The target was a PIN domain-containing protein from Actinomycetota.

Target sequence: MNERGRLVVLDASAVLAWLMRERGKEIVDRMLAVAVVPASALTEALYRAVERRHALPAGELYQSLLVAGIAVEAVTEPDAVRAGELIAWSRTHDEDRLHRSLSLGDGLCIAVAERLDLVVTGGDDYWASVPMRVDYAPFR

Starting nanobody, numbered sequentially along the chain: QVQLVESGGGLVQPRGSLRLSCAASGFTISDYVMSWYRQAPGKEREMVSTILVVLNVTNYSDSVKGRFTISRDNAKNTVYLHMNSLKPEDTAVYYCNAQYGFLSPWGQGTQVTVSS

Predicted structure:
């Protein structure tokens, strides 16, 4: 952990918005020095950037995130269990979300944020309705 | 020119309270991560509290959690540290810091002395 500590967990959409200069990137830019990115969210952001033909390869994108100050957090066995609970909940309560649900990556990201007791941020307004144990603060 | 100016330090009795101010100029605090650090004589500078101003998300070191509160006033472009239940071990020079891009400016510091 850096001297300042960590304040927020970024989901893949937040990381991708910064990498691809999408709407909300300015807000994400302000978070990077205090951000944790779960390894699963990093994976998704990197491959999506490559799919969308970013000029830099995934390894260089990763280095730019490290230079900007992020920490990468491993996904653990307890995170997997908790993510499973969250995803299952979302798939059995899809009427409340107009038939949307949490992806594998979403569940893991929320689970990591819960374990770290940190605010989680992302770009999907559905997360405001998810019964997570931490606060959700959307970046856009 | 980017500048941070701390104020509000002084001599205080144990269990007393103080409010430190960090006035920023040359940039808008709402775009930044703002922090308070402190350094006691012979010790390394340590983080006290941090605020991600845009989201109003805060963190505290274990030694001050529950006693200190970081806050901001965007209209005055100022960050505060509200210190309650002060102890002699809180005696230090308190510094304000901003993180923006590659730059991380520091203020000059303000002395807090808690009499034993």
């Amino acid at each position: 952990m850096n001297e300042r500590g960590r304040l927020v967990v970024l989901d893949a959409s937040a990381v991708l918005a910064w990498l691809m200069r999408e709407r909300g990137k300015e807000i994400v830019d302000r978070m990077l020095a205090v951000a944790v990115v779960p390894a699963s969210a990093l994976t998704e952001a990197l491959y999506r950037a490559v799919e969308r033909r970013h000029a830099l390869p995934a390894g260089e994108l990763y280095q730019s995130l490290l230079v900007a100050g992020i920490a990468v957090e491993a996904v653990t066995e307890p995170d997997a269990v908790r993510a499973g609970e969250l995803i299952a909940w979302s798939r059995t309560h899809d009427e409340d979300r107009l038939h949307r649900s949490l992806s594998l990556g979403d569940g893991l990201c929320i689970a990591v944020a819960e374990r770290l007791d940190l605010v989680v941020t992302g770009g999907d307004d559905y997360w405001a309705s998810v019964p997570m144990r931490v606060d959700y603060a959307p970046f856009r | 020119q980017v500048q941070l100016v701390e104020s509000g330090g002084g001599l205080v009795q144990p269990r007393g309270s103080l409010r430190l101010s960090c006035a920023a100029s040359g940039f808008t605090i709402s775009d930044y991560v703002m922090s308070w650090y402190r350094q006691a004589p012979g010790k390394e500078r340590e983080m006290v509290s941090t605020i991600l101003v845009v989201l109003n998300v805060t963190n505290y070191s274990d030694s001050v959690k529950g006693r200190f509160t970081i806050s901001r006033d965007n209209a005055k472009n100022t960050v505060y540290l509200h210190m309650n239940s002060l102890k002699p071990e809180d005696t230090a020079v308190y510094y304000c810091n901003a993180q923006y891009g590659f730059l991380s400016p520091w203020g000059q510091g303000t002395q807090v002395t808690v009499s034993s």

All structures and outcomes below were predicted by computation, not measured.

## Step 1: Position 55

Binder leucine 55, in CDR2, was changed to phenylalanine. The leucine had packed against target Met31. With the starting design as the template, this replacement lowered predicted affinity.

Phe55 kept Met31 and also reached target Thr121 and Ala137, while binder Leu52 met target Val8. These added contacts did not explain the decline.

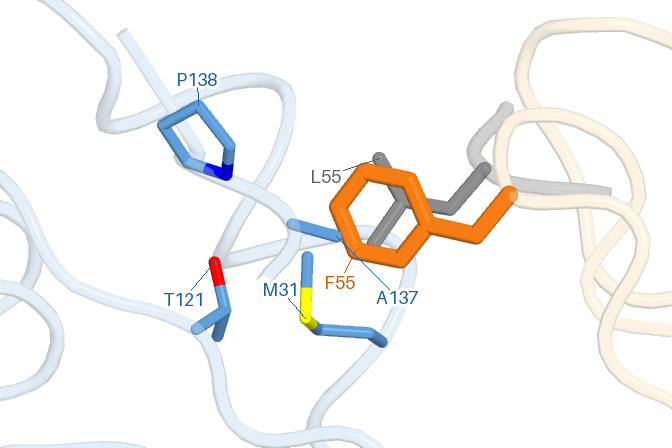
Leucine 55 (old, gray) to phenylalanine (new, orange), with target Met31, Thr121, Ala137 and Pro138 in blue. Here and below, any dashes link polar atoms that lie close in one sampled model; only those that persist from model to model count as bonds in the text.

## Step 2: Positions 99 and 100

Two CDR3 replacements came together: glutamine 99 to arginine and tyrosine 100 to isoleucine. The glutamine had hydrogen-bonded to target Arg4, while the tyrosine had no consistent contact. Relative to the template, predicted affinity was lowered.

The binder shifted, bringing its Asn59 against target Met1. Arg99 only grazed target Gly5, Ala33 and Val34, and Ile100 found no lasting partner. Repulsion from Arg4 may have contributed, but neither replacement was isolated.

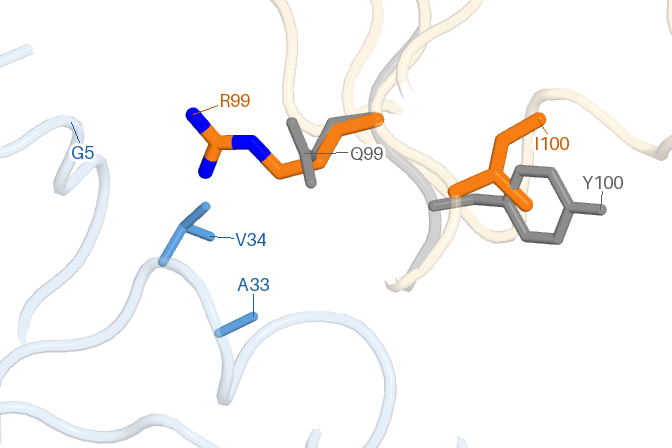
Glutamine 99 to arginine and tyrosine 100 to isoleucine near target Gly5, Ala33 and Val34, with the old binder overlaid on the new pose.

## Step 3: Position 99

Binder glutamine 99, hydrogen-bonded to target Arg4, was changed to leucine. Modelled binding came out stronger than for the template.

Leu99 packed against Arg4. Arginine has a hydrocarbon stem beneath its charged tip, and covering it with a medium-sized nonpolar group probably outweighed the lost bond. This design became the template.

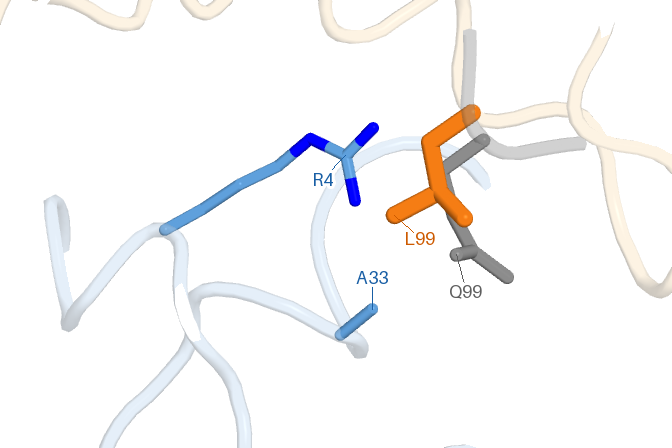
Glutamine 99 to leucine, with target Arg4 and Ala33.

## Step 4: Position 31

In CDR1, binder aspartate 31, which lay against target Arg30, was changed to serine. The replacement sharply lowered predicted affinity.

No reliable bound arrangement emerged, leaving the cause uncertain. Losing a negative charge beside Arg30 may have mattered in this particular template.

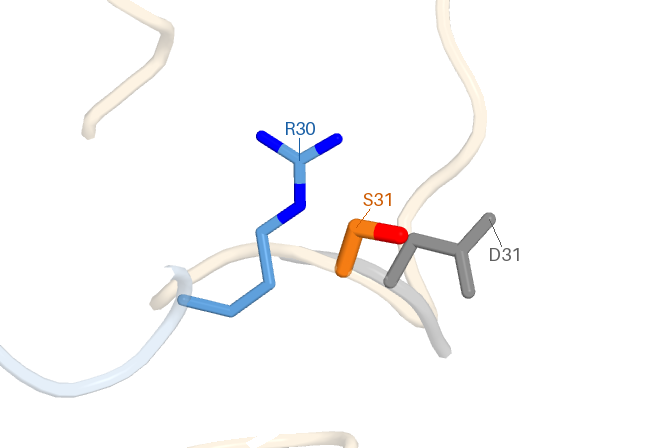
Aspartate 31 to serine, with target Arg30.

## Step 5: Position 99

Next came binder leucine 99 to tryptophan, at a site that covered target Arg4. Relative to the template, computed affinity was reduced.

Trp99 touched Arg4 and target Ala33, and contacts appeared elsewhere, including a hydrogen bond from binder Tyr100 to target Asp29. The bulky ring perhaps fitted less comfortably than leucine, although the contacts alone showed no defect.

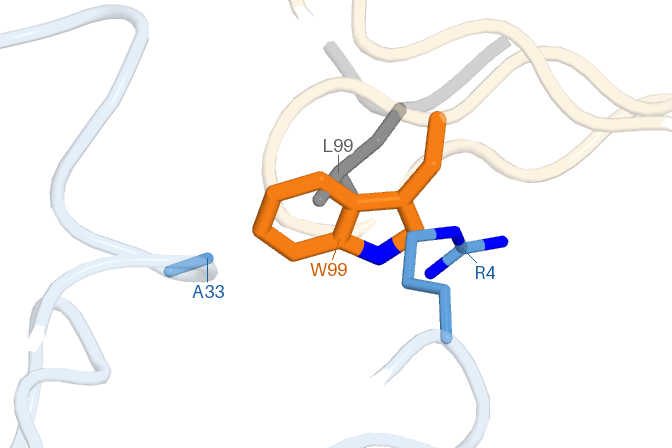
Leucine 99 to tryptophan, with target Arg4 and Ala33.

## Step 6: Position 54

Binder valine 54, in CDR2, rested on Ile27 of a target helix and was changed to tyrosine. Predicted binding came out stronger than for the template.

Tyr54 kept Ile27 and extended to target Phe139, while binder Leu52 gained target Val8. The longer aromatic side chain probably covered hydrophobic surface beyond valine's reach. Tyr54 joined Leu99 in the template.

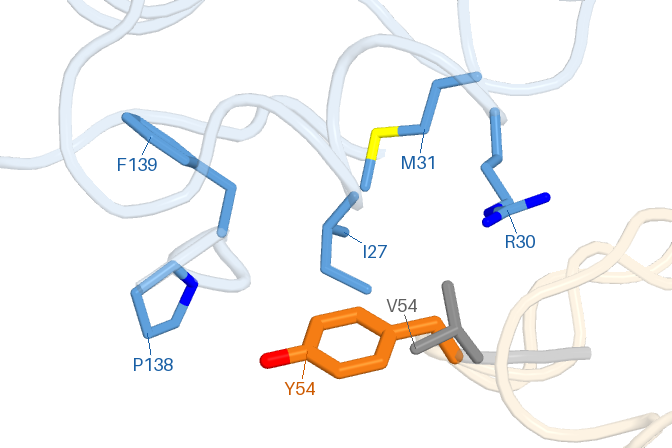
Valine 54 to tyrosine, with target Ile27, Arg30, Met31, Pro138 and Phe139.

## Step 7: Position 59

Binder asparagine 59, in CDR2, was changed to aspartate. It had hydrogen-bonded to the backbone of target Arg4 and packed against target Leu7. The replacement greatly lowered modelled affinity.

Asp59 touched Leu7 and target Met1, but the backbone bond disappeared. Binder Ser35 also lost its bond to Arg4, and framework Tyr37 and Met47 left target Glu3. Aspartate lacks asparagine's hydrogen-bond donor and adds a charge, either of which could have unsettled this network.

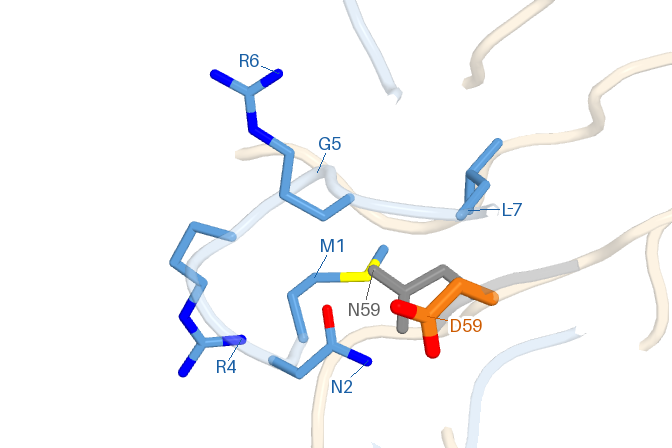
Asparagine 59 to aspartate, with target Met1, Asn2, Arg4, Gly5, Arg6 and Leu7.

## Step 8: Position 97

The next replacement was binder asparagine 97 to phenylalanine, at a CDR3 site hydrogen-bonded to target Arg4. Predicted affinity fell far below the template's.

The binder could not be placed with confidence. A large ring unable to form that bond probably crowded the space holding Arg4.

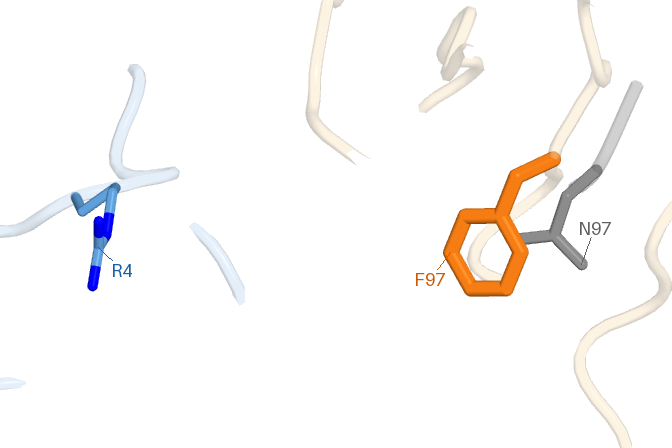
Asparagine 97 to phenylalanine, with target Arg4.

## Step 9: Positions 31 and 55

Binder aspartate 31 to serine was combined with leucine 55 to phenylalanine. In this template, the aspartate touched target Ile27 and the leucine touched target Met31. Computed binding came out stronger than for the template.

Ser31 hydrogen-bonded to and packed against target Arg30. Phe55 lay across target Val8, Met31, Thr121, Ala137, Pro138 and Phe139, a largely nonpolar patch suited to a ring. Binder Tyr37 lost its packing on target Glu3.

Each replacement had fared worse alone in an earlier template lacking Tyr54. They may have depended on each other or on that tyrosine, so neither could be credited separately. Both were carried forward.

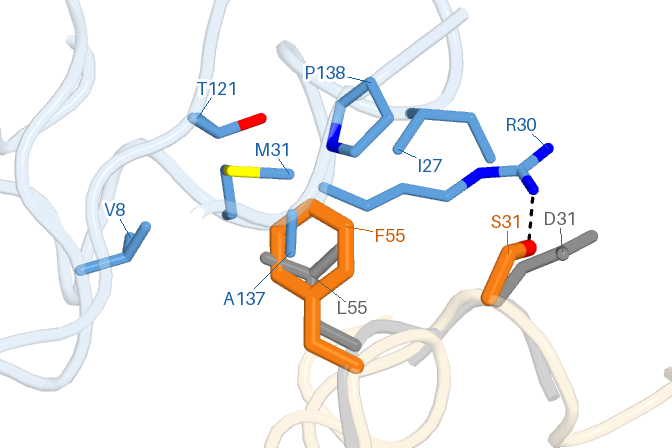
Leucine 55 to phenylalanine and aspartate 31 to serine, with target Val8, Ile27, Arg30, Met31, Thr121, Ala137 and Pro138.

## Step 10: Positions 35 and 57

Binder serine 35 to glycine, in CDR1, accompanied valine 57 to isoleucine, in CDR2. The serine had hydrogen-bonded to target Arg4, and the valine had packed against target Leu7 and Val119. The pair lowered predicted affinity severely.

No dependable complex was obtained. Glycine removed a hydroxyl that held Arg4, and isoleucine may have overfilled its site, but their effects could not be separated.

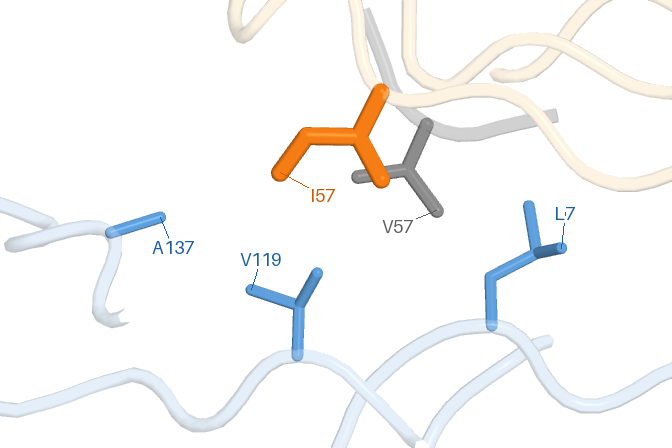
Valine 57 to isoleucine, with target Leu7, Val119 and Ala137.

## Step 11: Position 33

Binder valine 33, in CDR1 against target Val34, was changed to tryptophan. Relative to the template, expected affinity was greatly reduced.

The model gave no trustworthy binding geometry. The site probably had too little room for so large a side chain.

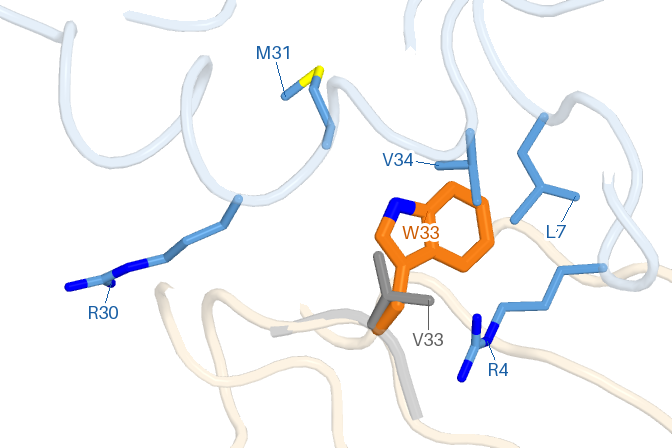
Valine 33 to tryptophan, overlaid on the earlier pose, with target Arg4, Leu7, Arg30, Met31 and Val34.

## Step 12: Position 32

Binder tyrosine 32, in CDR1, lay against target Arg30 and was changed to serine. Predicted binding came out weaker than for the template.

Ser32 made no persistent contact, and binder Ser31 stopped packing on Arg30, although binder Tyr100 now touched it. An aromatic face suits arginine's flat, charged end, and serine was probably too short to substitute.

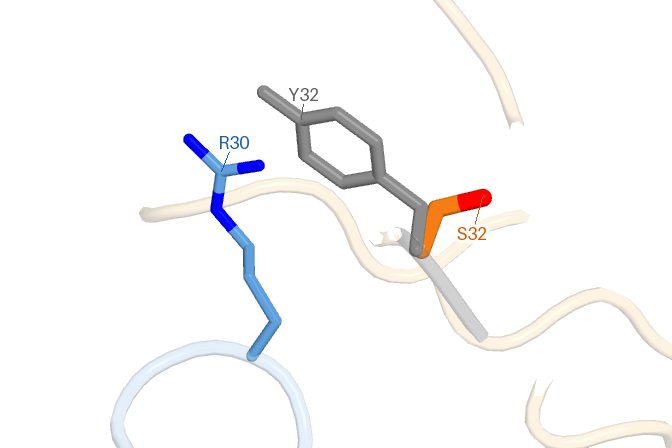
Tyrosine 32 to serine, with target Arg30.

## Step 13: Positions 55 and 99

Binder phenylalanine 55 and leucine 99 were both changed to glutamate. The former had covered the patch around target Met31, and the latter target Arg4. Together, the replacements sharply lowered computed affinity.

No convincing bound structure remained. Burying a charge in the nonpolar patch was probably costly, and any attraction between Glu99 and Arg4 did not rescue the pair. Their separate contributions were unknown.

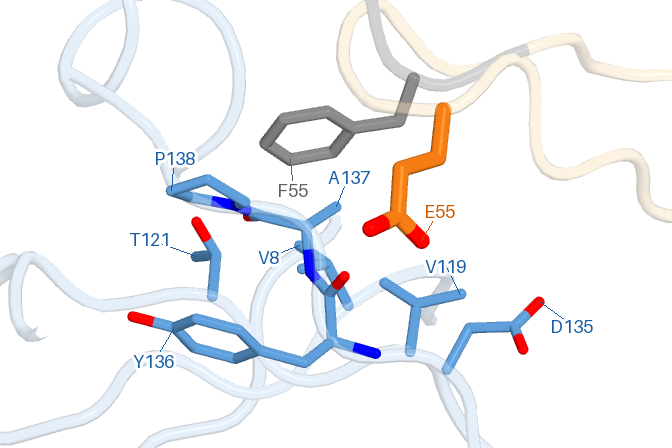
Phenylalanine 55 to glutamate, overlaid on the earlier pose, with target Val8, Val119, Thr121, Asp135, Tyr136, Ala137 and Pro138.

## Step 14: Positions 30 and 58

Binder serine 30 to aspartate, in CDR1, was paired with threonine 58 to phenylalanine, in CDR2. The serine had no regular target contact, and the threonine only brushed target Leu7. Relative to the template, predicted affinity was raised.

Neither new residue engaged the target more closely. Elsewhere, binder Tyr37 gained a hydrogen bond to target Glu3, while binder Ser31 and Phe55 lost packing on target Arg30 and Phe139, respectively. The contacts offered no clear explanation, so the benefit may have been indirect. Both replacements entered the template.

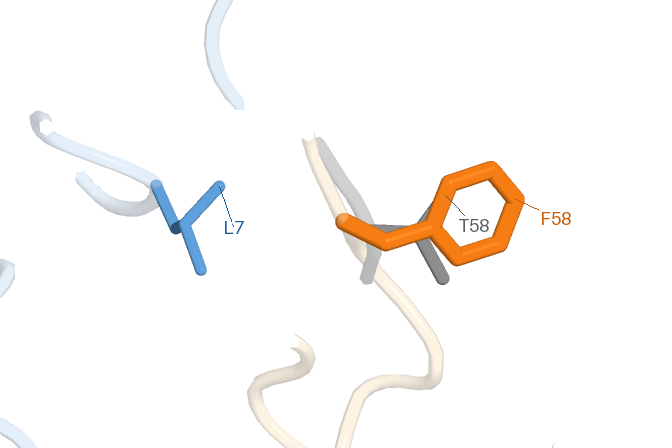
Threonine 58 to phenylalanine, with target Leu7.

## Step 15: Position 33

Binder valine 33, still against target Val34, was changed to methionine. Modelled binding came out far weaker than for the template.

As with tryptophan, the binder's placement was unreliable. Even a flexible extension was poorly tolerated, suggesting a tight site suited to compact valine.

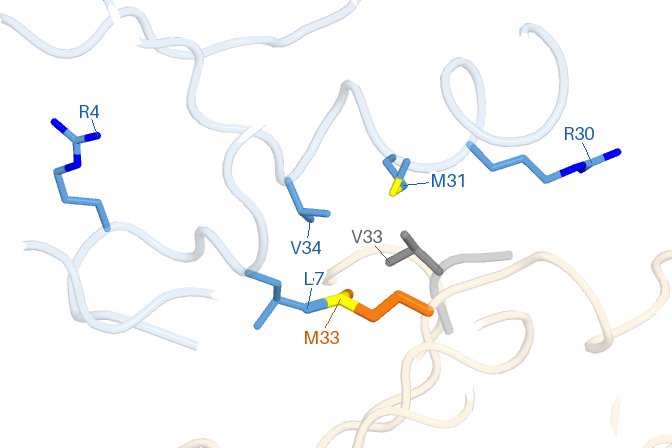
Valine 33 to methionine, with target Arg4, Leu7, Arg30, Met31 and Val34.

## What the predictions favored

The best design came from step 14 and carried Asp30, Ser31, Tyr54, Phe55, Phe58 and Leu99. Its interface was confidently modelled, and its predicted binding was far stronger than the starting design's.

Final sequence: QVQLVESGGGLVQPRGSLRLSCAASGFTIDSYVMSWYRQAPGKEREMVSTILVYFNVFNYSDSVKGRFTISRDNAKNTVYLHMNSLKPEDTAVYYCNALYGFLSPWGQGTQVTVSS

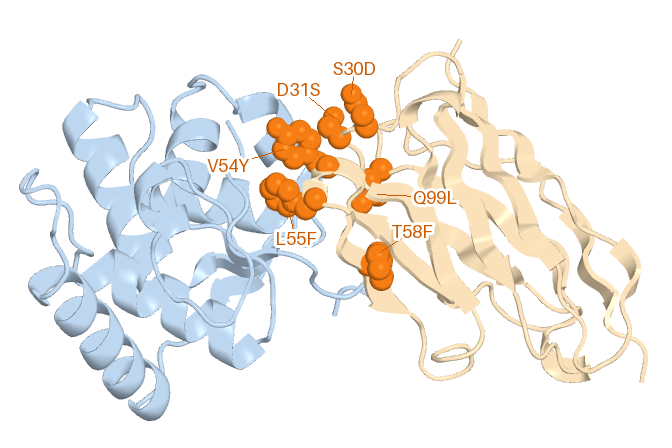
The final complex, with the target pale blue, the binder pale orange and side chains differing from the start as orange spheres.

The predictions favored enclosing target Arg4. Binder Ser35, Tyr37 and Asn97 hydrogen-bonded to it, Asn59 held its backbone, and Met47, Thr50 and medium-sized, nonpolar Leu99 packed around it.

They also favored hydrophobic and aromatic CDR2 side chains: binder Leu52 and Phe55 on the patch around target Val8 and Met31, Tyr54 on target Ile27, and Val57 on target Leu7 and Val119. Target Arg30 was served by binder Ser31 and aromatic Tyr32. Ser31 and Phe55 helped only as a pair, with Tyr54 present.

The changes to avoid were enlarging binder Val33, placing bulky rings at 97 or 99, charging position 59 and shortening Tyr32. Charges at 55 or 99 and glycine at 35 were also suspect, though tested only in pairs.